Student: The target is orotate phosphoribosyltransferase from Flavobacteriales: MNLSRTTDVIKFKASTVYNYLNNPINYESILADEISEFSMIDAKSFAIKIGSLPKISLEHKSNALERSTSLKSKNEKLSFVFNFIVSEIDESSCNIEINFKGEFSSMMQMMIKPPMNKFLDAISKKVISIDFSK

The starting antibody Fv is: VH: QVQLVQSGAEVKKPGASVKVSCKASGYTFTKYVINWVRQAPGQGLEWIGWIFPHSGDTKYNEKFKGRVTMTRDTSISTAYMELSRLRSDDTAVYYCATLVHLDTFFMDYWGQGTLVTVSS VL: DIQMTQSPSSLSASVGDRVTITCKASQNIKIALAWFQQKPGKAPKALIYSADILQSGVPSRFSGSGSGTDFTLTISSLQPEDFATYYCQQNYGDPITFGQGTKLEIK

Modelled complex:
Amino acid sequence: MNLSRTTDVIKFKASTVYNYLNNPINYESILADEISEFSMIDAKSFAIKIGSLPKISLEHKSNALERSTSLKSKNEKLSFVFNFIVSEIDESSCNIEINFKGEFSSMMQMMIKPPMNKFLDAISKKVISIDFSK
Amino acid sequence: QVQLVQSGAEVKKPGASVKVSCKASGYTFTKYVINWVRQAPGQGLEWIGWIFPHSGDTKYNEKFKGRVTMTRDTSISTAYMELSRLRSDDTAVYYCATLVHLDTFFMDYWGQGTLVTVSS
Amino acid sequence: DIQMTQSPSSLSASVGDRVTITCKASQNIKIALAWFQQKPGKAPKALIYSADILQSGVPSRFSGSGSGTDFTLTISSLQPEDFATYYCQQNYGDPITFGQGTKLEIK
Repeated sequence: MNLSRTTDVIKFKASTVYNYLNNPINYESILADEISEFSMIDAKSFAIKIGSLPKISLEHKSNALERSTSLKSKNEKLSFVFNFIVSEIDESSCNIEINFKGEFSSMMQMMIKPPMNKFLDAISKKVISIDFSK
Repeated sequence: QVQLVQSGAEVKKPGASVKVSCKASGYTFTKYVINWVRQAPGQGLEWIGWIFPHSGDTKYNEKFKGRVTMTRDTSISTAYMELSRLRSDDTAVYYCATLVHLDTFFMDYWGQGTLVTVSS
Repeated sequence: DIQMTQSPSSLSASVGDRVTITCKASQNIKIALAWFQQKPGKAPKALIYSADILQSGVPSRFSGSGSGTDFTLTISSLQPEDFATYYCQQNYGDPITFGQGTKLEIK
């Protein structure tokens, strides 16, 4: 299962946005309205609760060359990854491509897809309003 | 408490159709699939298909494709399974089953079963 | 289709015995396997999901193990209420499939 969103224009430098996404704790702000729980597990990992989905532990990784970060599920029973890819538009603006990839049965995909689509829509809209300079 | 309540037993002749209902309560009906499973007398469990009440999308076991139709009415939280062109080997108990925890994806909650007897 | 083969098809045992039932998948299903118990005239009851996780309210004498293609249900000390038919089920691929069942009878 592959789902994708591209944000509208973000009026911050691509490097500034990437540096914000490269800090795992900042995902609390990015996800704030869509989760009921957020807690750091360690320096690179945190746990979240999204609606009716099971509690999810995520491991953060980054690729500075591609200006991308990923949040990979640590749950062996529910294997997926989020990717955040920052694309420069000009020297003072960018957008973010948000990708969700997971290997699920057809029954699991059917039940996961609607809440995940709603989640991705909400995040792609939320991220435009973030003050990335903080 | 999650509950699935099915319609009563039915006796049908070969060539007829049967429509079994499954009324759900105790959870958000539209968020989880309803599976249909049958068991012939003295036999094992056989998966017929599932319906996703949010969209109405279905997946059928190829064995039943062309004879089975699954529908739902979200206003009364009820799923339906219709099996047409009945034969004597369709005599079975028909179950609906669902789950309400996405981390399990197994049929945690079952209806009481509906006996369908097909006899000449 | 993913075929699920249970062994044995039937088993006679006494109260207090340790019982094992096996389930083999025709392809790798990782841990996407559940065990069900069914008594005559009743709907199946979930015992184990994700190969080794005990369902809420199920006695600790039941345990599951395995991954990939080979799975085992164990009853450590058989009780009178455990005489039933047991089914494994995979939900890794379409269609969902069950094992043929194992009937556990009193000796």

Tutor: Every structure and outcome here is a computer prediction, with nothing measured in a lab.

Student: Numbering runs sequentially along each chain, with H: for heavy, L: for light and no prefix for the target. In the first round, H:Asn35 grazes Met107, H:Leu99 rests on Met107 and Met111, and H:Phe105 covers Met108, Met111 and Ile112. So if I introduce H:Asn35→Tyr + H:Leu99→Phe + H:Phe105→Leu, does binding go down?

Tutor: Yes, predicted binding drops, so the starting design remains the current lead. H:Tyr35 reaches Met107, but H:Phe99 keeps only Met111 and H:Leu105 only Met108. The hydrogen bond from L:Asp94 to Ser106 also goes. Poorer coverage of the target's methionine-rich helix is a likely cause.

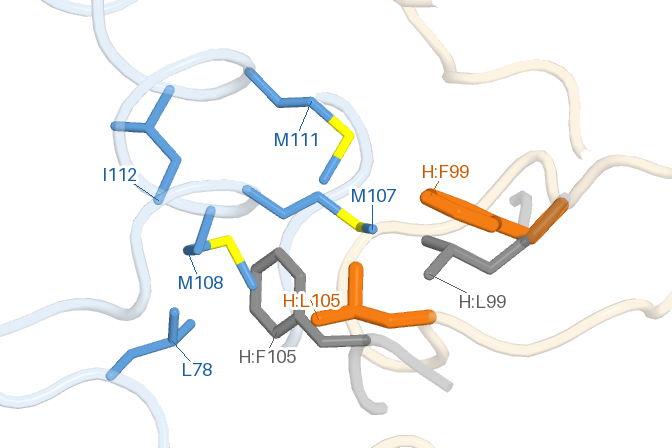
H:Phe105→Leu and H:Leu99→Phe near Met107, Met108, Met111 and Ile112, with old side chains gray, new ones orange and target residues blue. Throughout, dashed lines are the polar contacts of just the one model drawn; some don't hold up in repeat predictions, and the text doesn't count them.

Student: H:Ser55 brushes Met110, and L:Ser50 lies against Lys77. H:Ser55→Val + L:Ser50→Asp: keep or toss, binding-wise?

Tutor: Either. Predicted binding is about the same, and the current lead stays. L:Asp50 forms a salt bridge with Lys77, but L:Ile31 loses its contact with that lysine, and H:Val55 makes no lasting contact. The gains and losses may cancel.

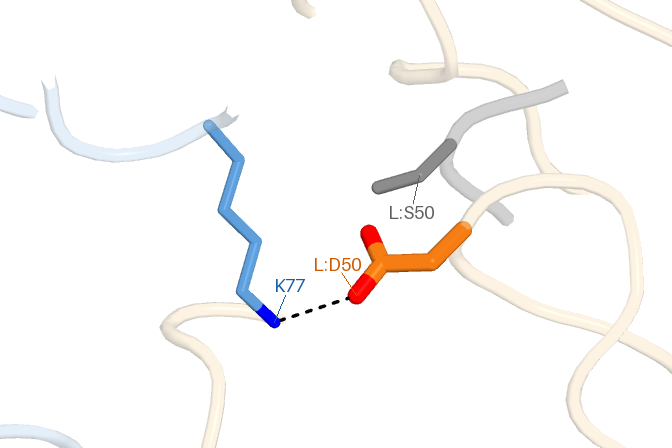
L:Ser50→Asp beside the target's Lys77.

Student: H:Tyr32 leans on Met111, and L:Ile53 on Lys77. Is the H:Tyr32→Trp + L:Ile53→Leu variant a stronger binder than the current lead, or a weaker one?

Tutor: Neither; it is predicted to bind equivalently and is not adopted. Both replacements keep their partners, suggesting that these positions tolerate side chains of similar character.

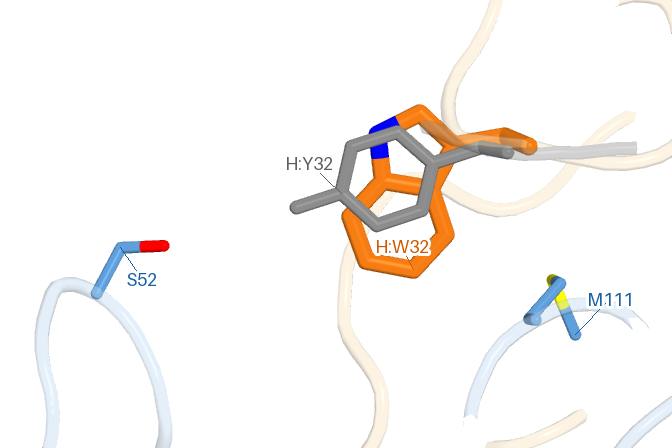
H:Tyr32→Trp with Ser52 and Met111 of the target.

Student: H:Val33 touches Met107 and Met111, H:Phe52 spans Met110, Met111 and Pro114, and H:His54 meets Pro114. Does H:Val33→Met + H:Phe52→Leu + H:His54→Ile make this a weaker binder?

Tutor: Yes, far weaker in the prediction, so it is dropped. No reliable bound arrangement emerges, leaving no new contacts to read. Lengthening one side chain while removing two rings may spoil the fit against the helix.

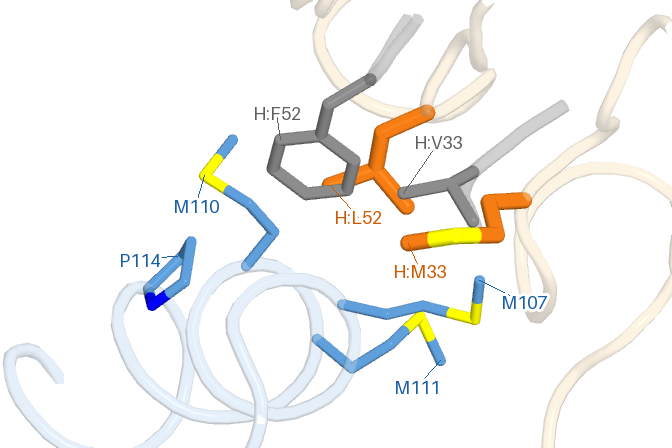
H:Val33→Met and H:Phe52→Leu with Met107, Met110, Met111 and Pro114.

Student: H:Trp50 lies across Ser106, Met107 and Met110, while L:Ile31 contacts Lys77. What happens to binding if we go with H:Trp50→Lys + L:Ile31→Gln?

Tutor: Computed binding gets much weaker, and the pair is discarded. Again the antibody cannot be placed with confidence. Trading a broad ring for a charge beside methionines is plausibly costly, though the light-chain mutation may contribute.

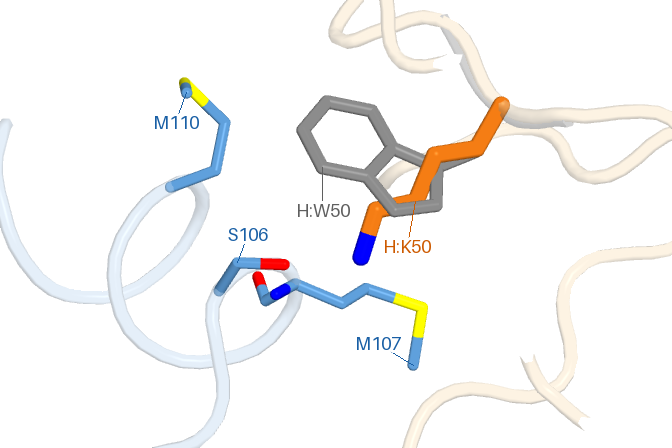
H:Trp50→Lys laid onto the earlier design's pose, near Ser106, Met107 and Met110.

Student: H:Asp103 sits against Pro54, and L:Ile31 still against Lys77. So if I introduce H:Asp103→Glu + L:Ile31→Tyr, does binding go down?

Tutor: No, predicted binding goes up, and this becomes the current lead. H:Glu103 stays on Pro54. L:Tyr31 lies against Glu76 and Lys77 and hydrogen-bonds to Glu76, while L:Ser50 trades its packing for a backbone hydrogen bond to Lys77. A ring tipped with a hydroxyl probably suits this charged loop, although neither mutation is tested alone.

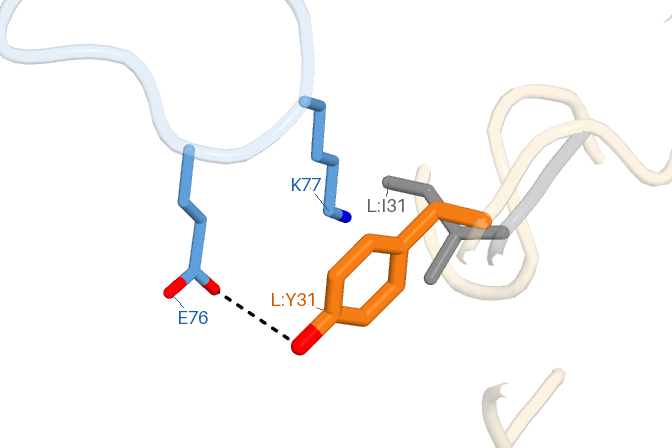
L:Ile31→Tyr beside Glu76 and Lys77.

Student: H:Lys31 only skims Ser52 and Met111, and H:His101 and H:Phe106 have no stable target contact. H:Lys31→Asp + H:His101→Thr + H:Phe106→Val: keep or toss?

Tutor: Keep; modelled binding improves, and all three join the current lead. H:Asp31 merely grazes Met111, and the other two, in CDR-H3, still have no steady partner. The contacts do not explain this gain.

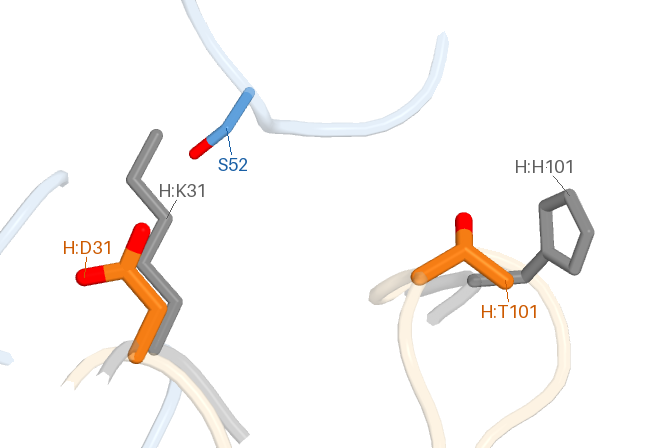
H:Lys31→Asp and H:His101→Thr with the target's Ser52.

Student: H:Ser55 brushes Met110, H:Phe105 covers Met108, Met111 and Ile112, and L:Asn91 just reaches Ser105 and Met107. Which better describes H:Ser55→Thr + H:Phe105→Trp + L:Asn91→Arg: stronger than the current lead, or weaker?

Tutor: Weaker, by prediction, so it is set aside. H:Thr55 and H:Trp105 keep the same partners, and L:Arg91 presses on Met107. The larger ring may fit less well, or the charge may be unwelcome beside methionine.

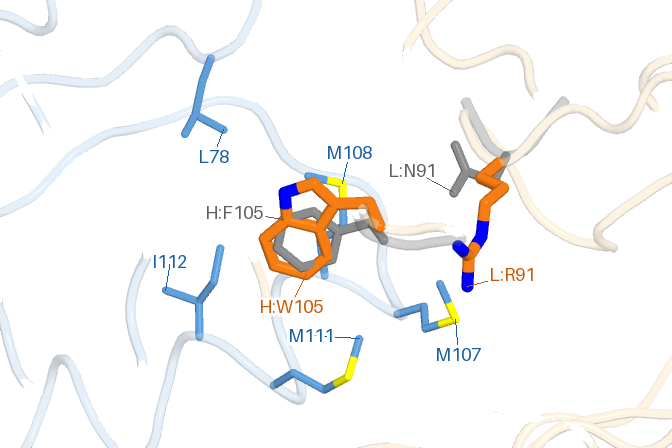
H:Phe105→Trp and L:Asn91→Arg near Met107, Met108, Met111 and Ile112.

Student: H:Phe105 has those same helix contacts, L:Tyr31 rests on Lys77, and L:Ile96 grazes Met107. Does H:Phe105→Trp + L:Tyr31→Arg + L:Ile96→Val weaken binding?

Tutor: Yes, it is predicted to, and the current lead stands. H:Trp105 holds the helix, but L:Arg31 and L:Val96 lose steady contact. Salt bridges from L:Lys30 to the target's Glu103 and from L:Asp52 to Lys77 disappear, as does the L:Ser50 hydrogen bond. Arginine near Lys77 may unsettle this network by repulsion.

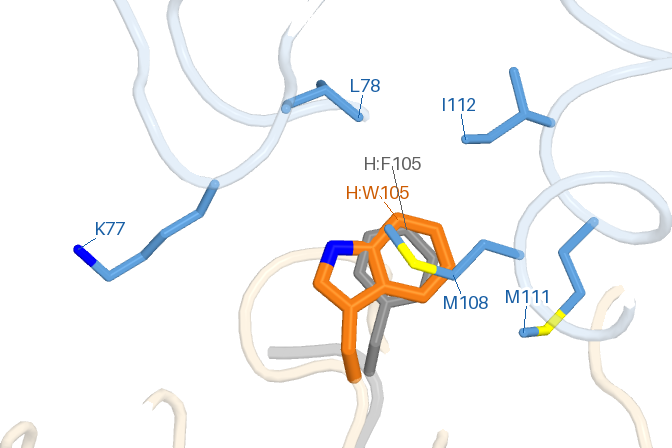
H:Phe105→Trp among Leu78, Met108, Met111 and Ile112.

Student: L:Ile53 now makes only glancing contact with Lys77, and L:Pro95 has no regular target partner. What happens with L:Ile53→Asp + L:Pro95→Ser?

Tutor: Predicted binding improves, and both enter the current lead. L:Asp53 forms a salt bridge with Lys77, a natural match for its positive tip. L:Ser95 stays off the target, but nearby L:Asn91 gains a hydrogen bond to Ser105, perhaps because CDR-L3 relaxes without proline. Either mutation could contribute.

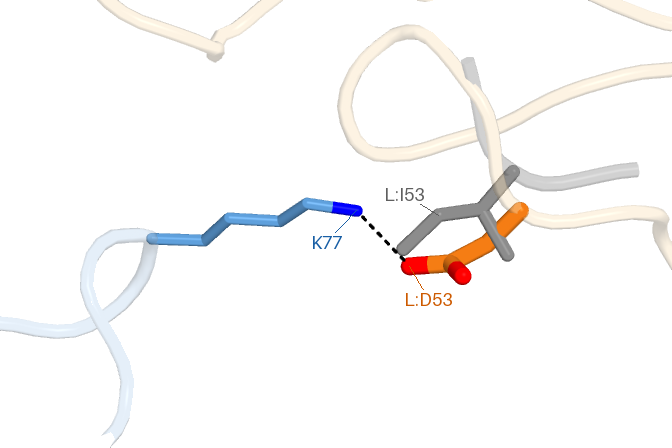
L:Ile53→Asp next to Lys77.

Student: L:Lys30 pairs with the target's Glu103, L:Asp52 pairs with Lys77, and L:Asp94 hydrogen-bonds to Ser106. So if I introduce L:Lys30→Tyr + L:Asp52→Tyr + L:Asp94→Ser, does binding go down?

Tutor: Yes, it drops in the model, and none is kept. L:Tyr30 loses contact, L:Tyr52 touches Lys77 without a charge to pair with it, and L:Ser94 hardly reaches Ser106. The L:Ser50 and L:Asn91 hydrogen bonds vanish too. Packing apparently cannot replace these polar links.

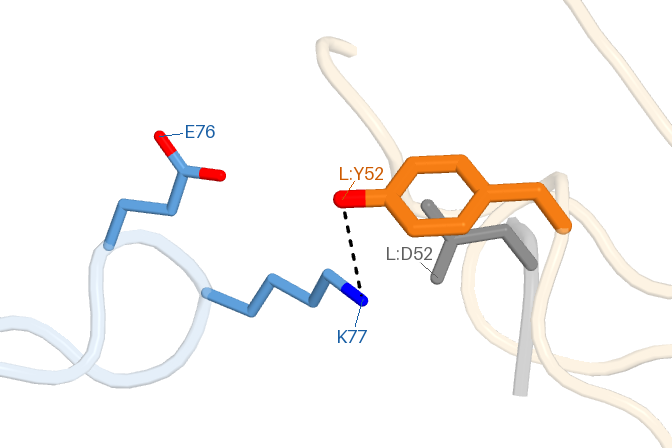
L:Asp52→Tyr near Glu76 and Lys77.

Student: H:Asp57 rests against Met110, and L:Gly93 skims Ser105 and Ser106. H:Asp57→Trp + L:Gly93→Asp: keep or toss?

Tutor: Toss; predicted binding worsens. H:Trp57 finds no partner beyond Met110, L:Asp93 only brushes Ser105, and L:Asn91 loses its hydrogen bond to that serine. Replacing a flexible glycine may shift CDR-L3, though the bulky tryptophan could also matter.

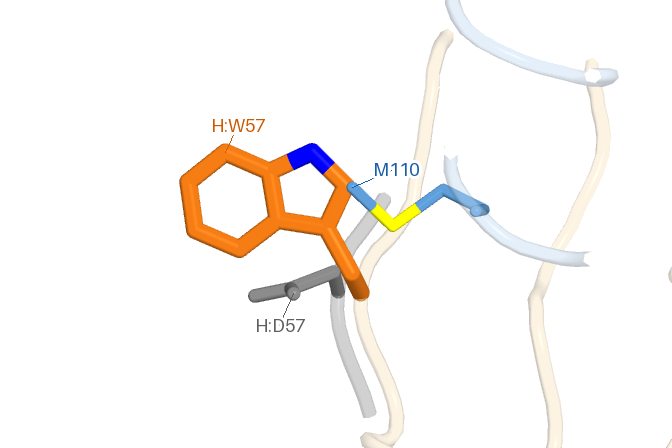
H:Asp57→Trp beside Met110.

Student: H:Tyr32, H:Phe52 and H:Phe105 all touch Met111. H:Phe52 also meets Met110 and Pro114, and H:Phe105 meets Met108 and Ile112. Is H:Tyr32→Phe + H:Phe52→Trp + H:Phe105→Leu stronger than the current lead, or weaker?

Tutor: Much weaker, as computed, so it is rejected. H:Phe32 keeps Met111, but H:Trp52 loses Pro114, H:Leu105 retains only Met108, and the L:Asn91 hydrogen bond goes. As in the first round, leucine seems too small to span the phenylalanine's patch.

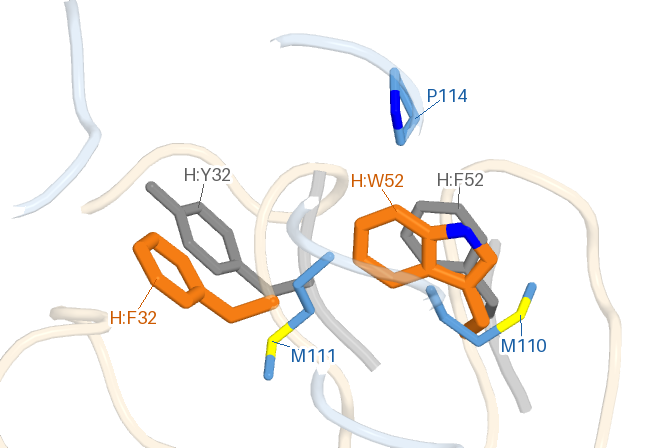
H:Phe52→Trp and H:Tyr32→Phe with Met110, Met111 and Pro114.

Student: H:Asp31 grazes Met111, H:Tyr32 leans on it, and H:Asp57 contacts Met110. Does H:Asp31→Lys + H:Tyr32→Phe + H:Asp57→Asn make a weaker binder?

Tutor: No, predicted binding is essentially unchanged, and the current lead stays. All three keep their contacts, and H:Leu99 picks up Met107. This hints that H:Phe32 is not behind the previous round's loss, and that H:Asp31 matters less than the CDR-H3 mutations adopted with it.

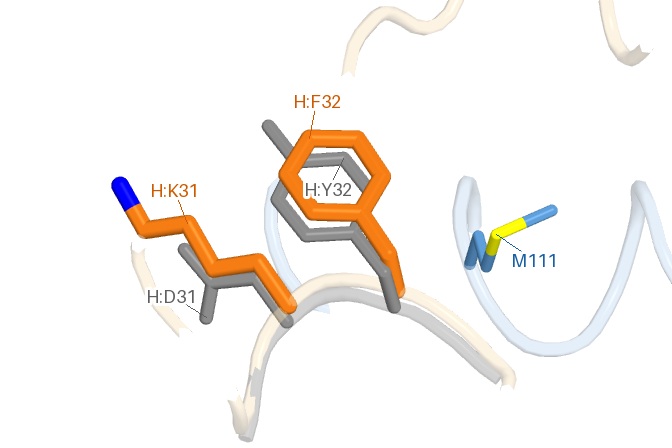
H:Tyr32→Phe and H:Asp31→Lys near Met111.

Student: H:Val33 nestles against Met107 and Met111, and H:Leu99 against Met111. What happens if we go with H:Val33→Tyr + H:Leu99→Tyr?

Tutor: Modelled binding gets far weaker, so neither is kept. Both tyrosines touch Met111, and H:Tyr33 hydrogen-bonds to the Met110 backbone. However, H:Phe52 loses Met110 and Met111, and H:Trp50 loses Ser106. The added bulk probably pushes the helix away from those rings, costing more than the new bond returns.

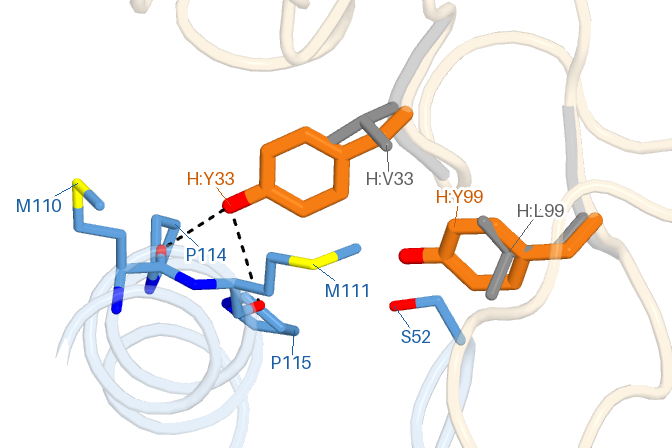
H:Val33→Tyr and H:Leu99→Tyr near Met110, Met111 and Pro114, with the old binder laid onto the new pose.

Student: H:Val33 touches those same methionines, and L:Asp53 has its salt bridge to Lys77. So if I introduce H:Val33→Lys + L:Asp53→Val, does binding go down?

Tutor: Yes, predicted binding drops sharply, and the pair is discarded. The complex is too uncertain to show contacts. Presumably both partners are mismatched, with a charge facing the methionines and a nonpolar group facing the lysine.

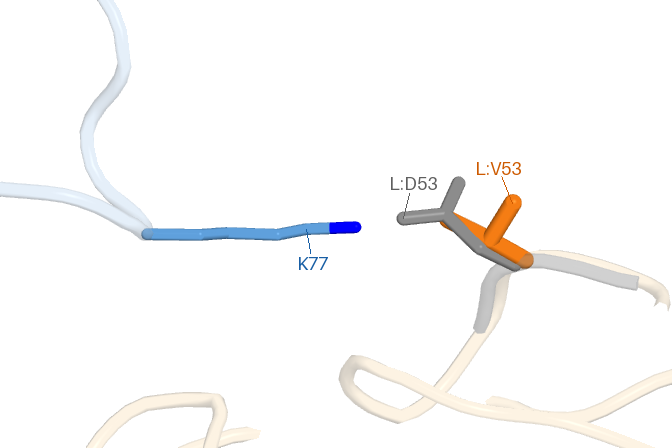
L:Asp53→Val laid onto the earlier design's pose, beside Lys77.

Student: H:Phe52 spans Met110, Met111 and Pro114, while L:Tyr31 lies along Glu76 and Lys77, hydrogen-bonding to Glu76. H:Phe52→Leu + L:Tyr31→Arg: keep or toss?

Tutor: Toss; computed binding worsens greatly. H:Leu52 reaches only Met110, L:Arg31 has no lasting contact, and the L:Ser50 hydrogen bond goes. Losing both rings likely loosens the hold on helix and loop together.

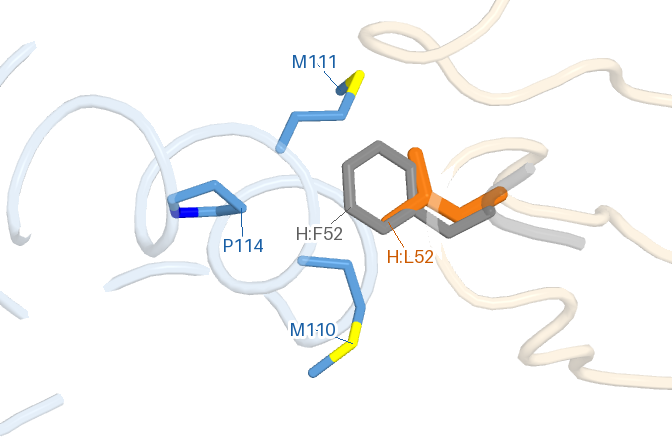
H:Phe52→Leu with Met110, Met111 and Pro114.

Student: Which design comes out best overall?

Tutor: The current lead from round ten, predicted to bind far better than the start. It carries H:Lys31→Asp + H:His101→Thr + H:Asp103→Glu + H:Phe106→Val + L:Ile31→Tyr + L:Ile53→Asp + L:Pro95→Ser.

Its sequence is: VH: QVQLVQSGAEVKKPGASVKVSCKASGYTFTDYVINWVRQAPGQGLEWIGWIFPHSGDTKYNEKFKGRVTMTRDTSISTAYMELSRLRSDDTAVYYCATLVTLETFVMDYWGQGTLVTVSS VL: DIQMTQSPSSLSASVGDRVTITCKASQNIKYALAWFQQKPGKAPKALIYSADDLQSGVPSRFSGSGSGTDFTLTISSLQPEDFATYYCQQNYGDSITFGQGTKLEIK

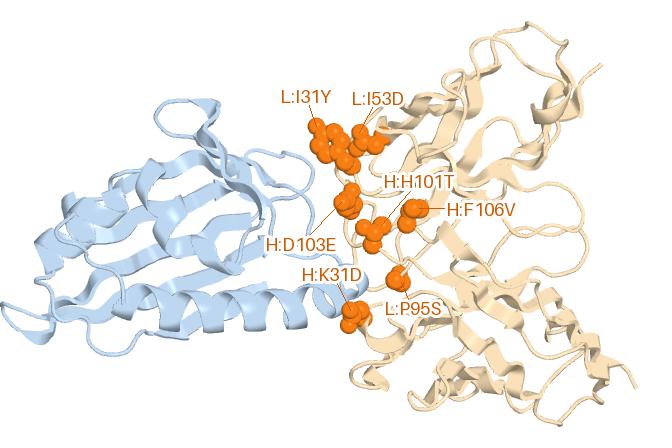
The whole final complex, with the target pale blue, the binder pale orange and side chains that differ from the start as orange spheres.

Student: So what does this target want from a binder?

Tutor: The predictions favor a closely fitted nonpolar surface against the helix from Met107 to Pro114: aromatic H:Trp50, H:Phe52 and H:Phe105, with smaller aliphatic H:Val33 and H:Leu99. H:Tyr32 appears to tolerate other aromatics.

Around the target's loops they favor polar partners: L:Tyr31 for Glu76 and Lys77, acidic L:Asp52 and L:Asp53 for Lys77, basic L:Lys30 for Glu103, and hydrogen bonds from L:Asn91 to Ser105 and L:Asp94 to Ser106.

They disfavor resizing the central nonpolar residues, placing positive charges against the methionines, swapping L:Tyr31 for arginine and stripping the light chain's salt bridges. Since the mutations always come in groups, each of these preferences remains an inference.